User: The target is a DUF5666 domain-containing protein: MKLLATISSFIFLFANTCNSPEGQSNQLQLTGTLEATGITSYQYGSHTLTTEDTFYALRSEKIDLSKFEGKTVSVEGEKVEGYPVDGGPDYIEVNNIKEKE

The starting binder is a nanobody, numbered sequentially: QVQLVESGGGVVQAGGSLRLSCAASGSGFRILQWAWYRQAPGNVRRLVAAINVGNSRTNYEDSVRGRFTISRDNAENTVSLQMNSLKPEDTAIYYCNVRAVGDLAIRLVVSWGQGTQVTVSS

Structure prediction before any mutation:
Amino acid sequence: MKLLATISSFIFLFANTCNSPEGQSNQLQLTGTLEATGITSYQYGSHTLTTEDTFYALRSEKIDLSKFEGKTVSVEGEKVEGYPVDGGPDYIEVNNIKEKE
Amino acid sequence: QVQLVESGGGVVQAGGSLRLSCAASGSGFRILQWAWYRQAPGNVRRLVAAINVGNSRTNYEDSVRGRFTISRDNAENTVSLQMNSLKPEDTAIYYCNVRAVGDLAIRLVVSWGQGTQVTVSS
Repeated sequence: MKLLATISSFIFLFANTCNSPEGQSNQLQLTGTLEATGITSYQYGSHTLTTEDTFYALRSEKIDLSKFEGKTVSVEGEKVEGYPVDGGPDYIEVNNIKEKE
Repeated sequence: QVQLVESGGGVVQAGGSLRLSCAASGSGFRILQWAWYRQAPGNVRRLVAAINVGNSRTNYEDSVRGRFTISRDNAENTVSLQMNSLKPEDTAIYYCNVRAVGDLAIRLVVSWGQGTQVTVSS
């Protein structure tokens, strides 16, 4: 059961065309398991979000992500420009978060 | 429950080559990323190379780009690091690392090997 075909259905119709028709490529909705960042070579993000296929680095200026550690969450946010660096993941500024279970 | 065993380290003259291998064993997980890190005496452990399983994207520390090649073998559940044109500065303990997700619960599993010494003599 998943919430996930998640990345915004309305824009889906435009993605069929080509390279970057969405114009808002930084806005994301993601679902996964949130955990505090462990030892890594990349030095960014307070937390990680692990999905079935990949993982992301997270931060939030507004939301205390530590309250969601260990939980499956749905996050909304934007890519932080200038990342990834040093072999790290995409970096997401989290604007909204909901616990899924 | 992900166990990693590295091999292939040793002593080599500057300009030489080594190939490191790492095998993952265990069940109940899917690997998302393989990586090699290294740690020289007195320094922090640093990324050398990584390969993402889903899209095979690679990334390299600048000092090894063009000299080292990371690759994986799906059939044998292994990752390798081909190290060419070795320099004394490459001397370090090299660690295999995986980031994986569990099959039953989507939960990050991060595992490290025990490390294998690479020594490059001048």

Expert: All structures and binding effects here are computed predictions, not experimental measurements.

User: What happens in the first round, with threonine in place of the binder's Arg99 and alanine in place of Leu108?

Expert: Predicted affinity decreases, so the starting design stays. The binder has no reliable placement with or without these CDR3 substitutions, leaving no contacts to explain why.

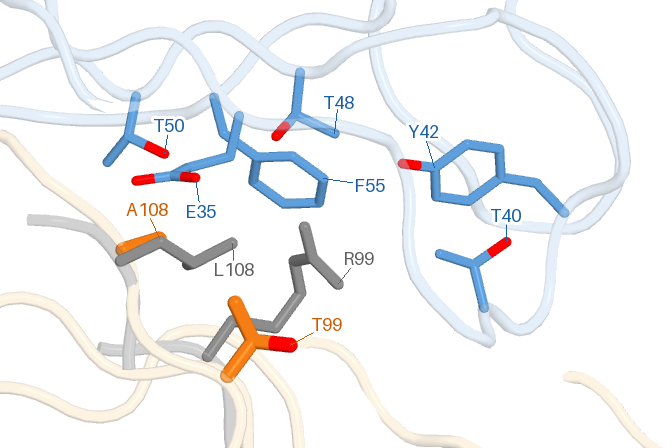
Threonine and alanine in place of Arg99 and Leu108, with old side chains gray, new ones orange and target residues, including Glu35 and Phe55, blue. Throughout, dashed lines are the polar contacts of just the one model drawn; the text follows the consensus of the predictions, so the two can differ.

User: And lysine in place of Gly54, in CDR2?

Expert: The modelled interface improves, making this the best design so far. The binder now adopts a credible pose, with Lys54 lying against target Asp53 in a salt bridge. That charge pairing plausibly anchors the loop.

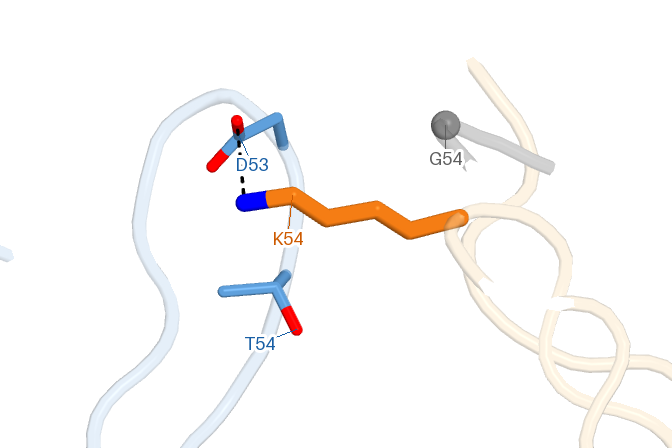
Lysine in place of Gly54, beside target Asp53 and Thr54.

User: With Lys54 kept, what about isoleucine in place of Leu32, in CDR1?

Expert: It underperforms in silico. Leucine touches target Asp53, Thr54 and Phe55, whereas isoleucine misses Phe55, perhaps because it branches nearer the backbone. Hydrogen bonds to target Thr40 and Ser41 also disappear.

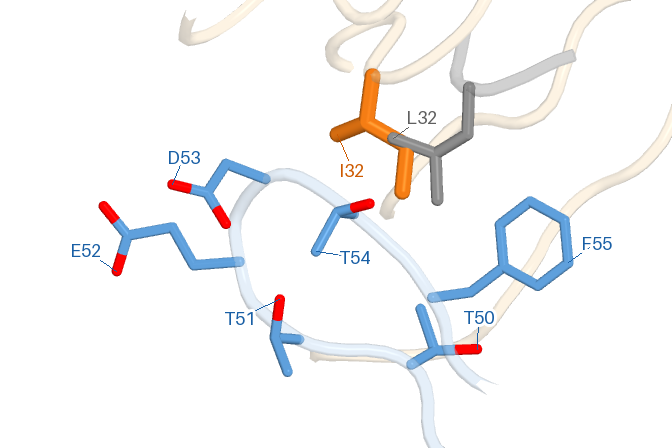
Isoleucine in place of Leu32, near target Asp53, Thr54 and Phe55.

User: How does methionine in place of Asn52, in CDR2, fare?

Expert: Predicted affinity increases, and Met52 joins Lys54 in the best design so far. Asparagine hydrogen-bonds to the target's Gly87 backbone, while methionine rests against target Phe55, a ring that likely favors a nonpolar partner. Binder Gln33 takes over the Gly87 bond, releasing target Ser41.

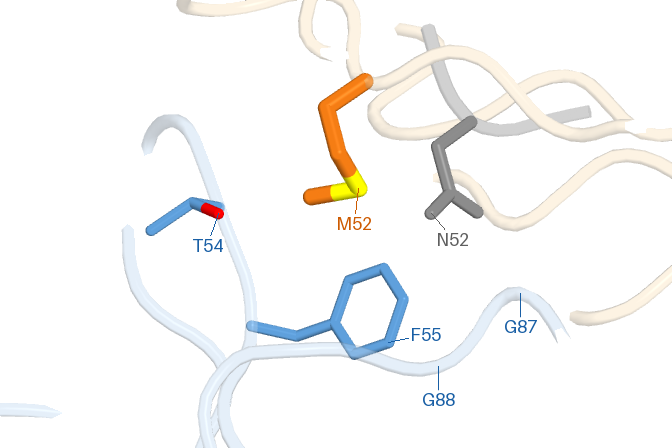
Methionine in place of Asn52, near target Phe55 and Gly87.

User: What does arginine in place of Gln33, in CDR1, do?

Expert: It is predicted to impair binding. Arginine keeps glutamine's contacts with target Phe55 and Gly87, but binder Leu108 loses target Thr50, suggesting that the larger residue disturbs packing elsewhere.

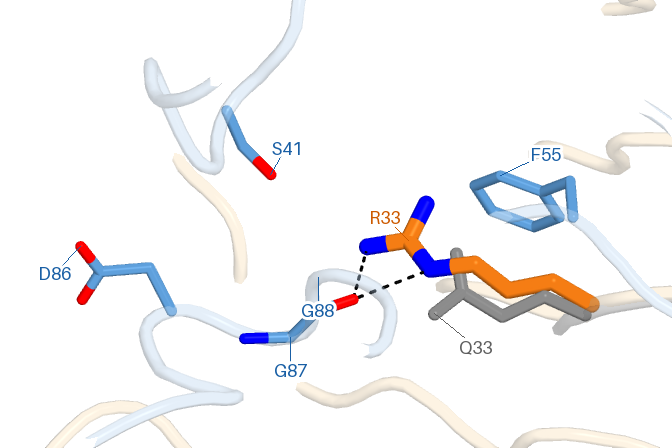
Arginine in place of Gln33, near target Phe55 and Gly87.

User: And isoleucine in place of Leu32, now alongside Met52?

Expert: Predicted affinity again decreases. Position 32 loses target Phe55 as before, and binder Arg57 separates from target Pro84.

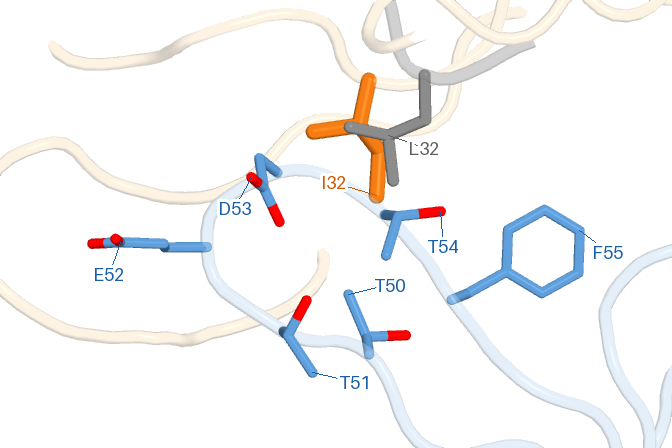
Isoleucine in place of Leu32, beside target Thr50 through Phe55.

User: This round puts arginine in place of Lys54. What follows?

Expert: The modelled interface deteriorates, so lysine stays. Arginine still touches target Thr54, but its salt bridge goes to target Asp90 instead of Asp53. Where the positive charge lands seems to matter.

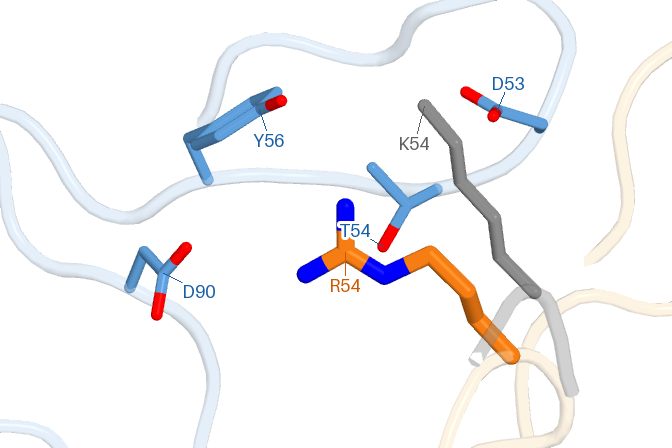
Arginine in place of Lys54, near target Asp53 and Asp90.

User: What about arginine in place of Gln33 with glutamate in place of Val110, in CDR3?

Expert: The pair is predicted to be severely damaging. Beforehand, Gln33 meets target Phe55 and Gly87, and Val110 has no stable partner; afterwards, no dependable pose remains. Arginine alone costs less, so glutamate appears to add harm in this combination.

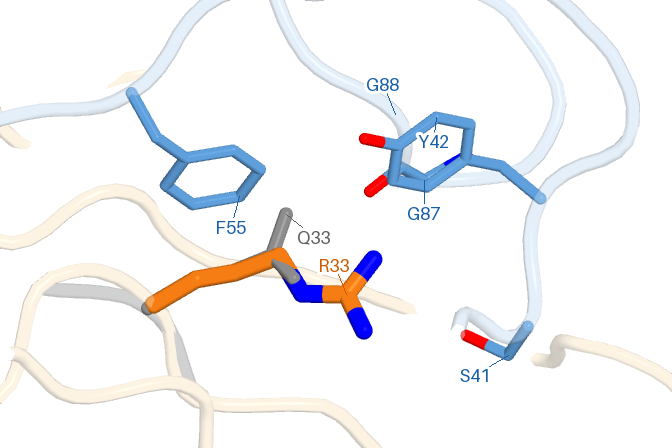
Arginine in place of Gln33, overlaid on the earlier pose near target Ser41, Phe55 and Gly87.

User: And phenylalanine in place of Leu108?

Expert: It underperforms the best design so far in silico. Leucine sits against target Thr50 and Phe55, while phenylalanine meets target Glu35 instead, possibly because its ring fits that space poorly.

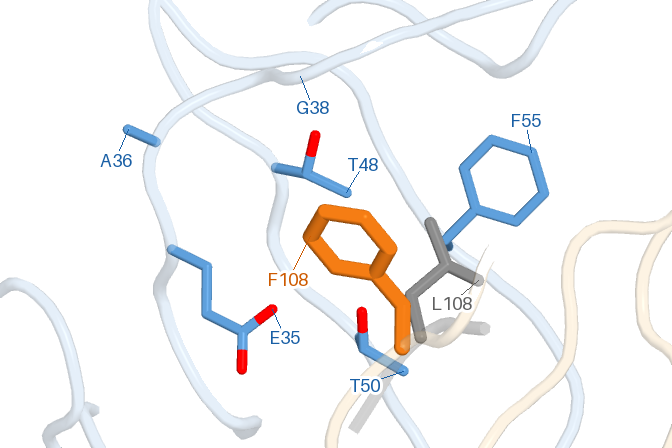
Phenylalanine in place of Leu108, near target Glu35, Thr50 and Phe55.

User: How about serine in place of Leu32?

Expert: Predicted affinity decreases sharply. The binder can no longer be placed reliably, and a small polar residue probably cannot replace leucine's packing across target Asp53, Thr54 and Phe55.

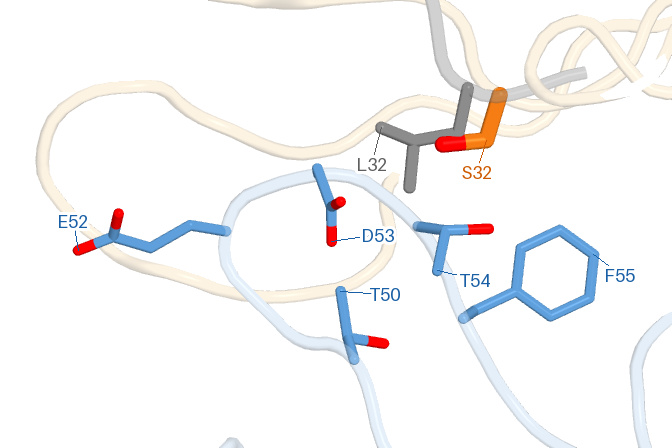
Serine in place of Leu32, with target Asp53, Thr54 and Phe55.

User: What comes of isoleucine in place of Leu108 and alanine in place of Val110?

Expert: Together they are predicted to impair binding. On the target, isoleucine keeps Thr50 but exchanges Phe55 for Thr33 and Glu35. Position 110 makes no lasting contact either way. Losing Phe55 is a plausible cause, though neither substitution is isolated.

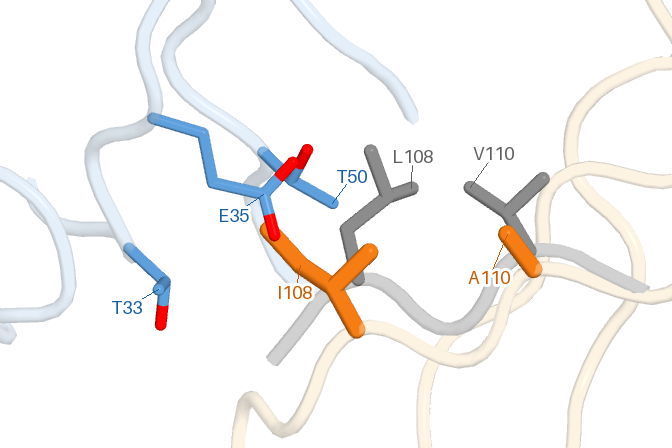
Isoleucine and alanine in place of Leu108 and Val110, with the old binder overlaid on the new pose near target Thr33, Glu35 and Thr50.

User: And tyrosine in place of Arg30 with methionine in place of Leu32, both in CDR1?

Expert: The modelled interface deteriorates. Tyrosine touches target Asp53 but lacks arginine's hydrogen bond to the target's Glu52 backbone. Methionine retains leucine's partners and adds target Thr50, so extra packing is no guarantee of improvement. Either substitution could be responsible.

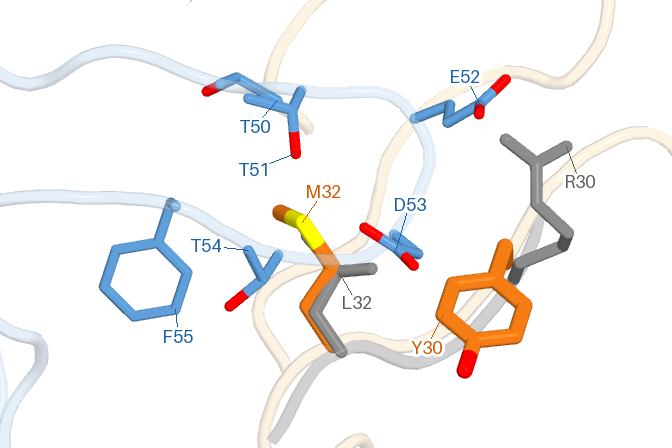
Tyrosine and methionine in place of Arg30 and Leu32, beside target Thr50 through Phe55.

User: What does asparagine in place of Gln33 do?

Expert: Predicted affinity decreases. Asparagine still touches target Phe55 but loses the bond to target Gly87, presumably for lack of reach. Binder Arg107 also loses its salt bridge to target Glu35, and Leu108 its contact with target Thr50.

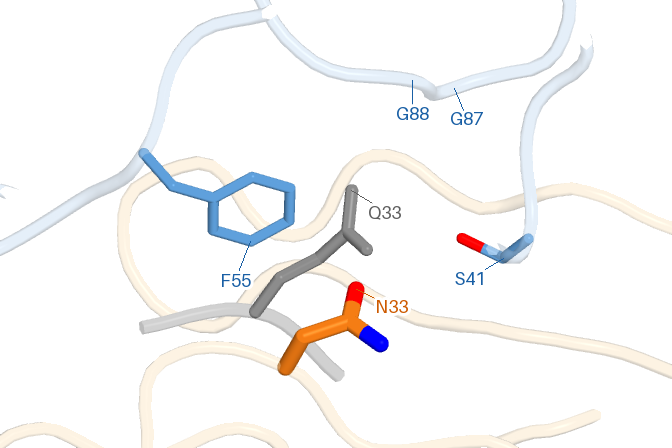
Asparagine in place of Gln33, near target Phe55 and Gly87.

User: This round has glutamine in place of Arg99 and glutamate in place of Val110. How does it fare?

Expert: It strongly outperforms in silico and becomes the best design so far. Position 99 shifts from target Phe55 to Ile39, while Glu110, like valine, has no consistent target partner. Binder Gln33 trades its bond to target Gly87 for one to Ser41, binder Tyr37 hydrogen-bonds to target Thr40, and Met52 reaches target Gly88. Removing arginine may let the surroundings settle, but neither substitution can be credited alone.

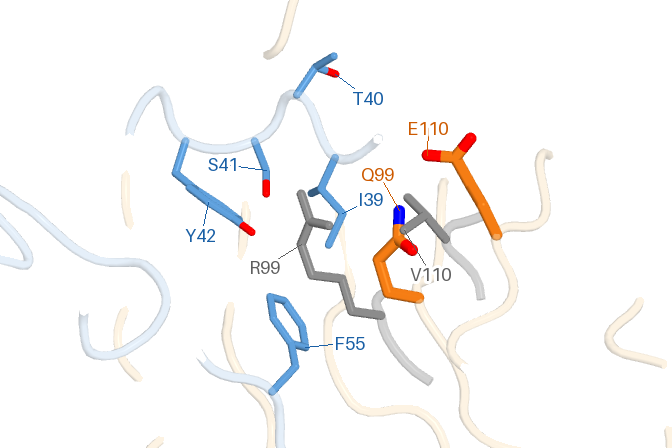
Glutamine and glutamate in place of Arg99 and Val110, with target Ile39, Thr40, Ser41 and Phe55.

User: Carrying both forward, what about lysine in place of Arg30?

Expert: It is predicted to be tolerated, with no clear gain, so arginine stays. Both hydrogen-bond to the target's Glu52 backbone, and arginine's additional packing there seems dispensable.

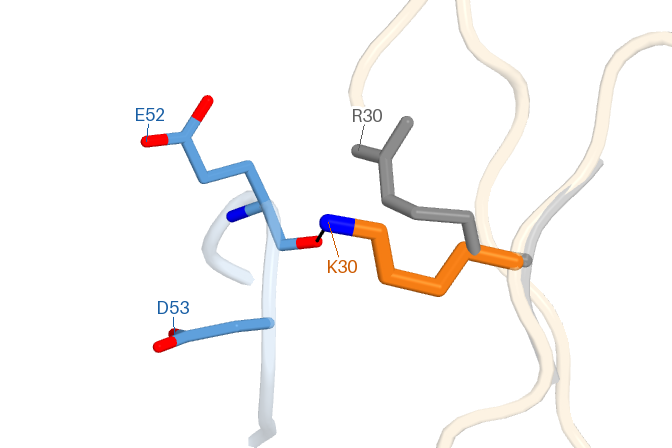
Lysine in place of Arg30, beside target Glu52 and Asp53.

User: And arginine in place of Gln33 in this background?

Expert: The modelled interface deteriorates markedly. Arginine keeps target Phe55 but bonds to target Gly87 instead of Ser41. Binder Tyr37 loses target Thr40 and Met52 loses target Gly88, so undoing the recently gained arrangement may explain the larger penalty.

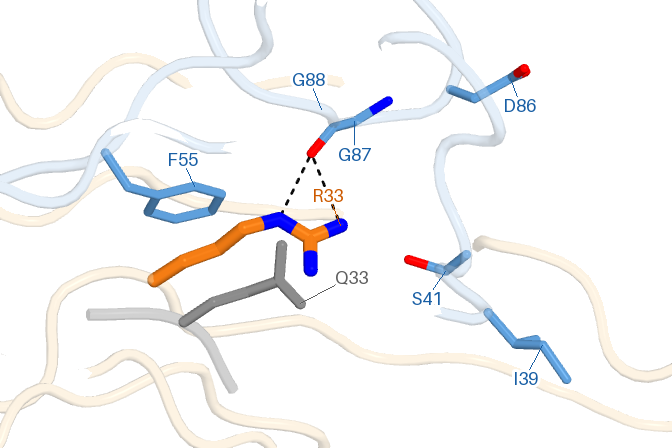
Arginine in place of Gln33, near target Ser41, Phe55 and Gly87.

User: What about glutamine in place of Ala50, in CDR2?

Expert: It is predicted to be highly damaging. Alanine only grazes target Ser41, whereas glutamine presses against target Gly87. Binder Tyr37, Asn59 and Gln99 lose contacts with target Thr40, Ser41 and Ile39 respectively, which suggests crowding.

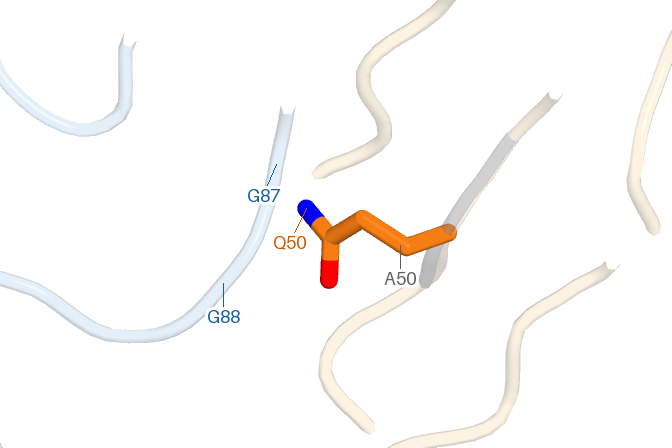
Glutamine in place of Ala50, with the old binder overlaid on the new pose near target Gly87 and Gly88.

User: And tyrosine in place of Phe29, in CDR1, with arginine in place of Gln33?

Expert: Predicted affinity decreases steeply. Neither aromatic residue at 29 engages the target persistently. The contact changes match those of arginine alone, including the switch from target Ser41 to Gly87, making it the likely cause.

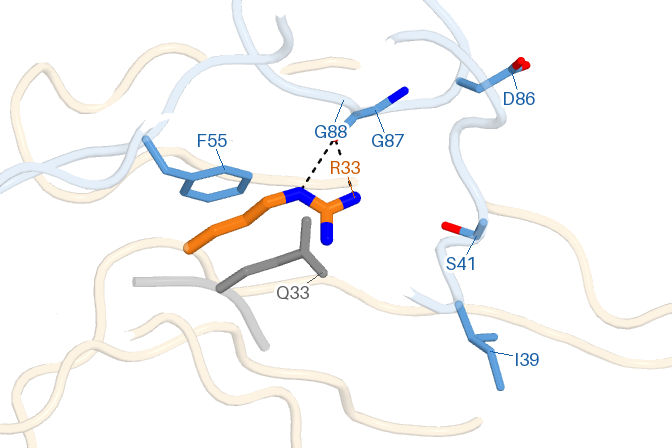
Arginine in place of Gln33, with target Ile39, Ser41, Phe55 and Gly87.

User: What does leucine in place of Asp103, in CDR3, do?

Expert: Predicted binding is essentially unchanged, and aspartate stays. Neither side chain holds a stable contact with the target.

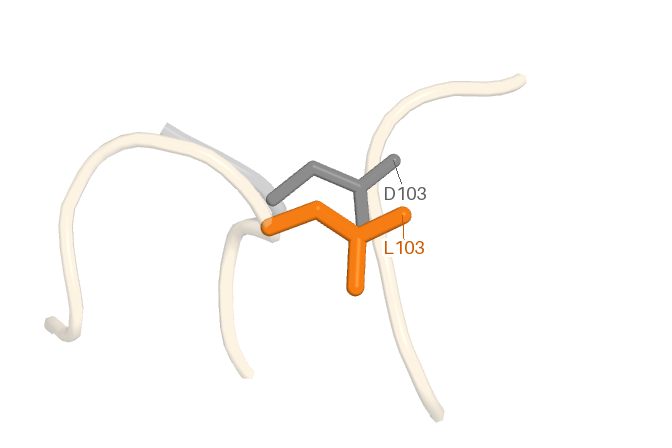
Leucine in place of Asp103, with no target residue close enough to show.

User: Which design is best overall?

Expert: The one carrying Met52, Lys54, Gln99 and Glu110, which far outperforms the start in silico and has a confidently modelled interface: QVQLVESGGGVVQAGGSLRLSCAASGSGFRILQWAWYRQAPGNVRRLVAAIMVKNSRTNYEDSVRGRFTISRDNAENTVSLQMNSLKPEDTAIYYCNVQAVGDLAIRLVESWGQGTQVTVSS

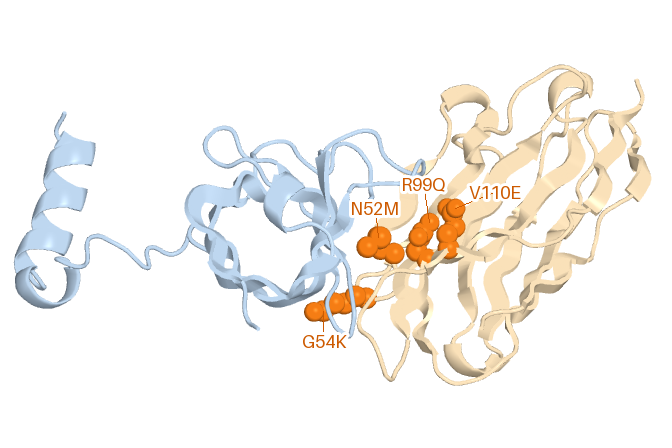
The final complex, with the target pale blue, the binder pale orange and side chains that differ from the start as orange spheres.

User: What does this target want from a binder?

Expert: The predictions favor well-fitted nonpolar side chains around target Phe55: leucines at binder positions 32 and 108, and methionine at 52. Nearby, they favor Gln33 and Tyr37 hydrogen-bonding to target Ser41 and Thr40, a small residue at 50, and Gln99 against target Ile39, a gain seen only together with Glu110.

Basic binder residues meet the target's acidic ones: Lys54 with Asp53 and, though never varied, Arg57 with Asp90, Arg65 with Asp86 and Arg107 with Glu35. Either arginine or lysine at 30 can bond to the target's Glu52 backbone.

The predictions disfavor arginine or asparagine at binder position 33, arginine at 54, glutamine's bulk at 50, and replacements at 32 or 108 that give up target Phe55.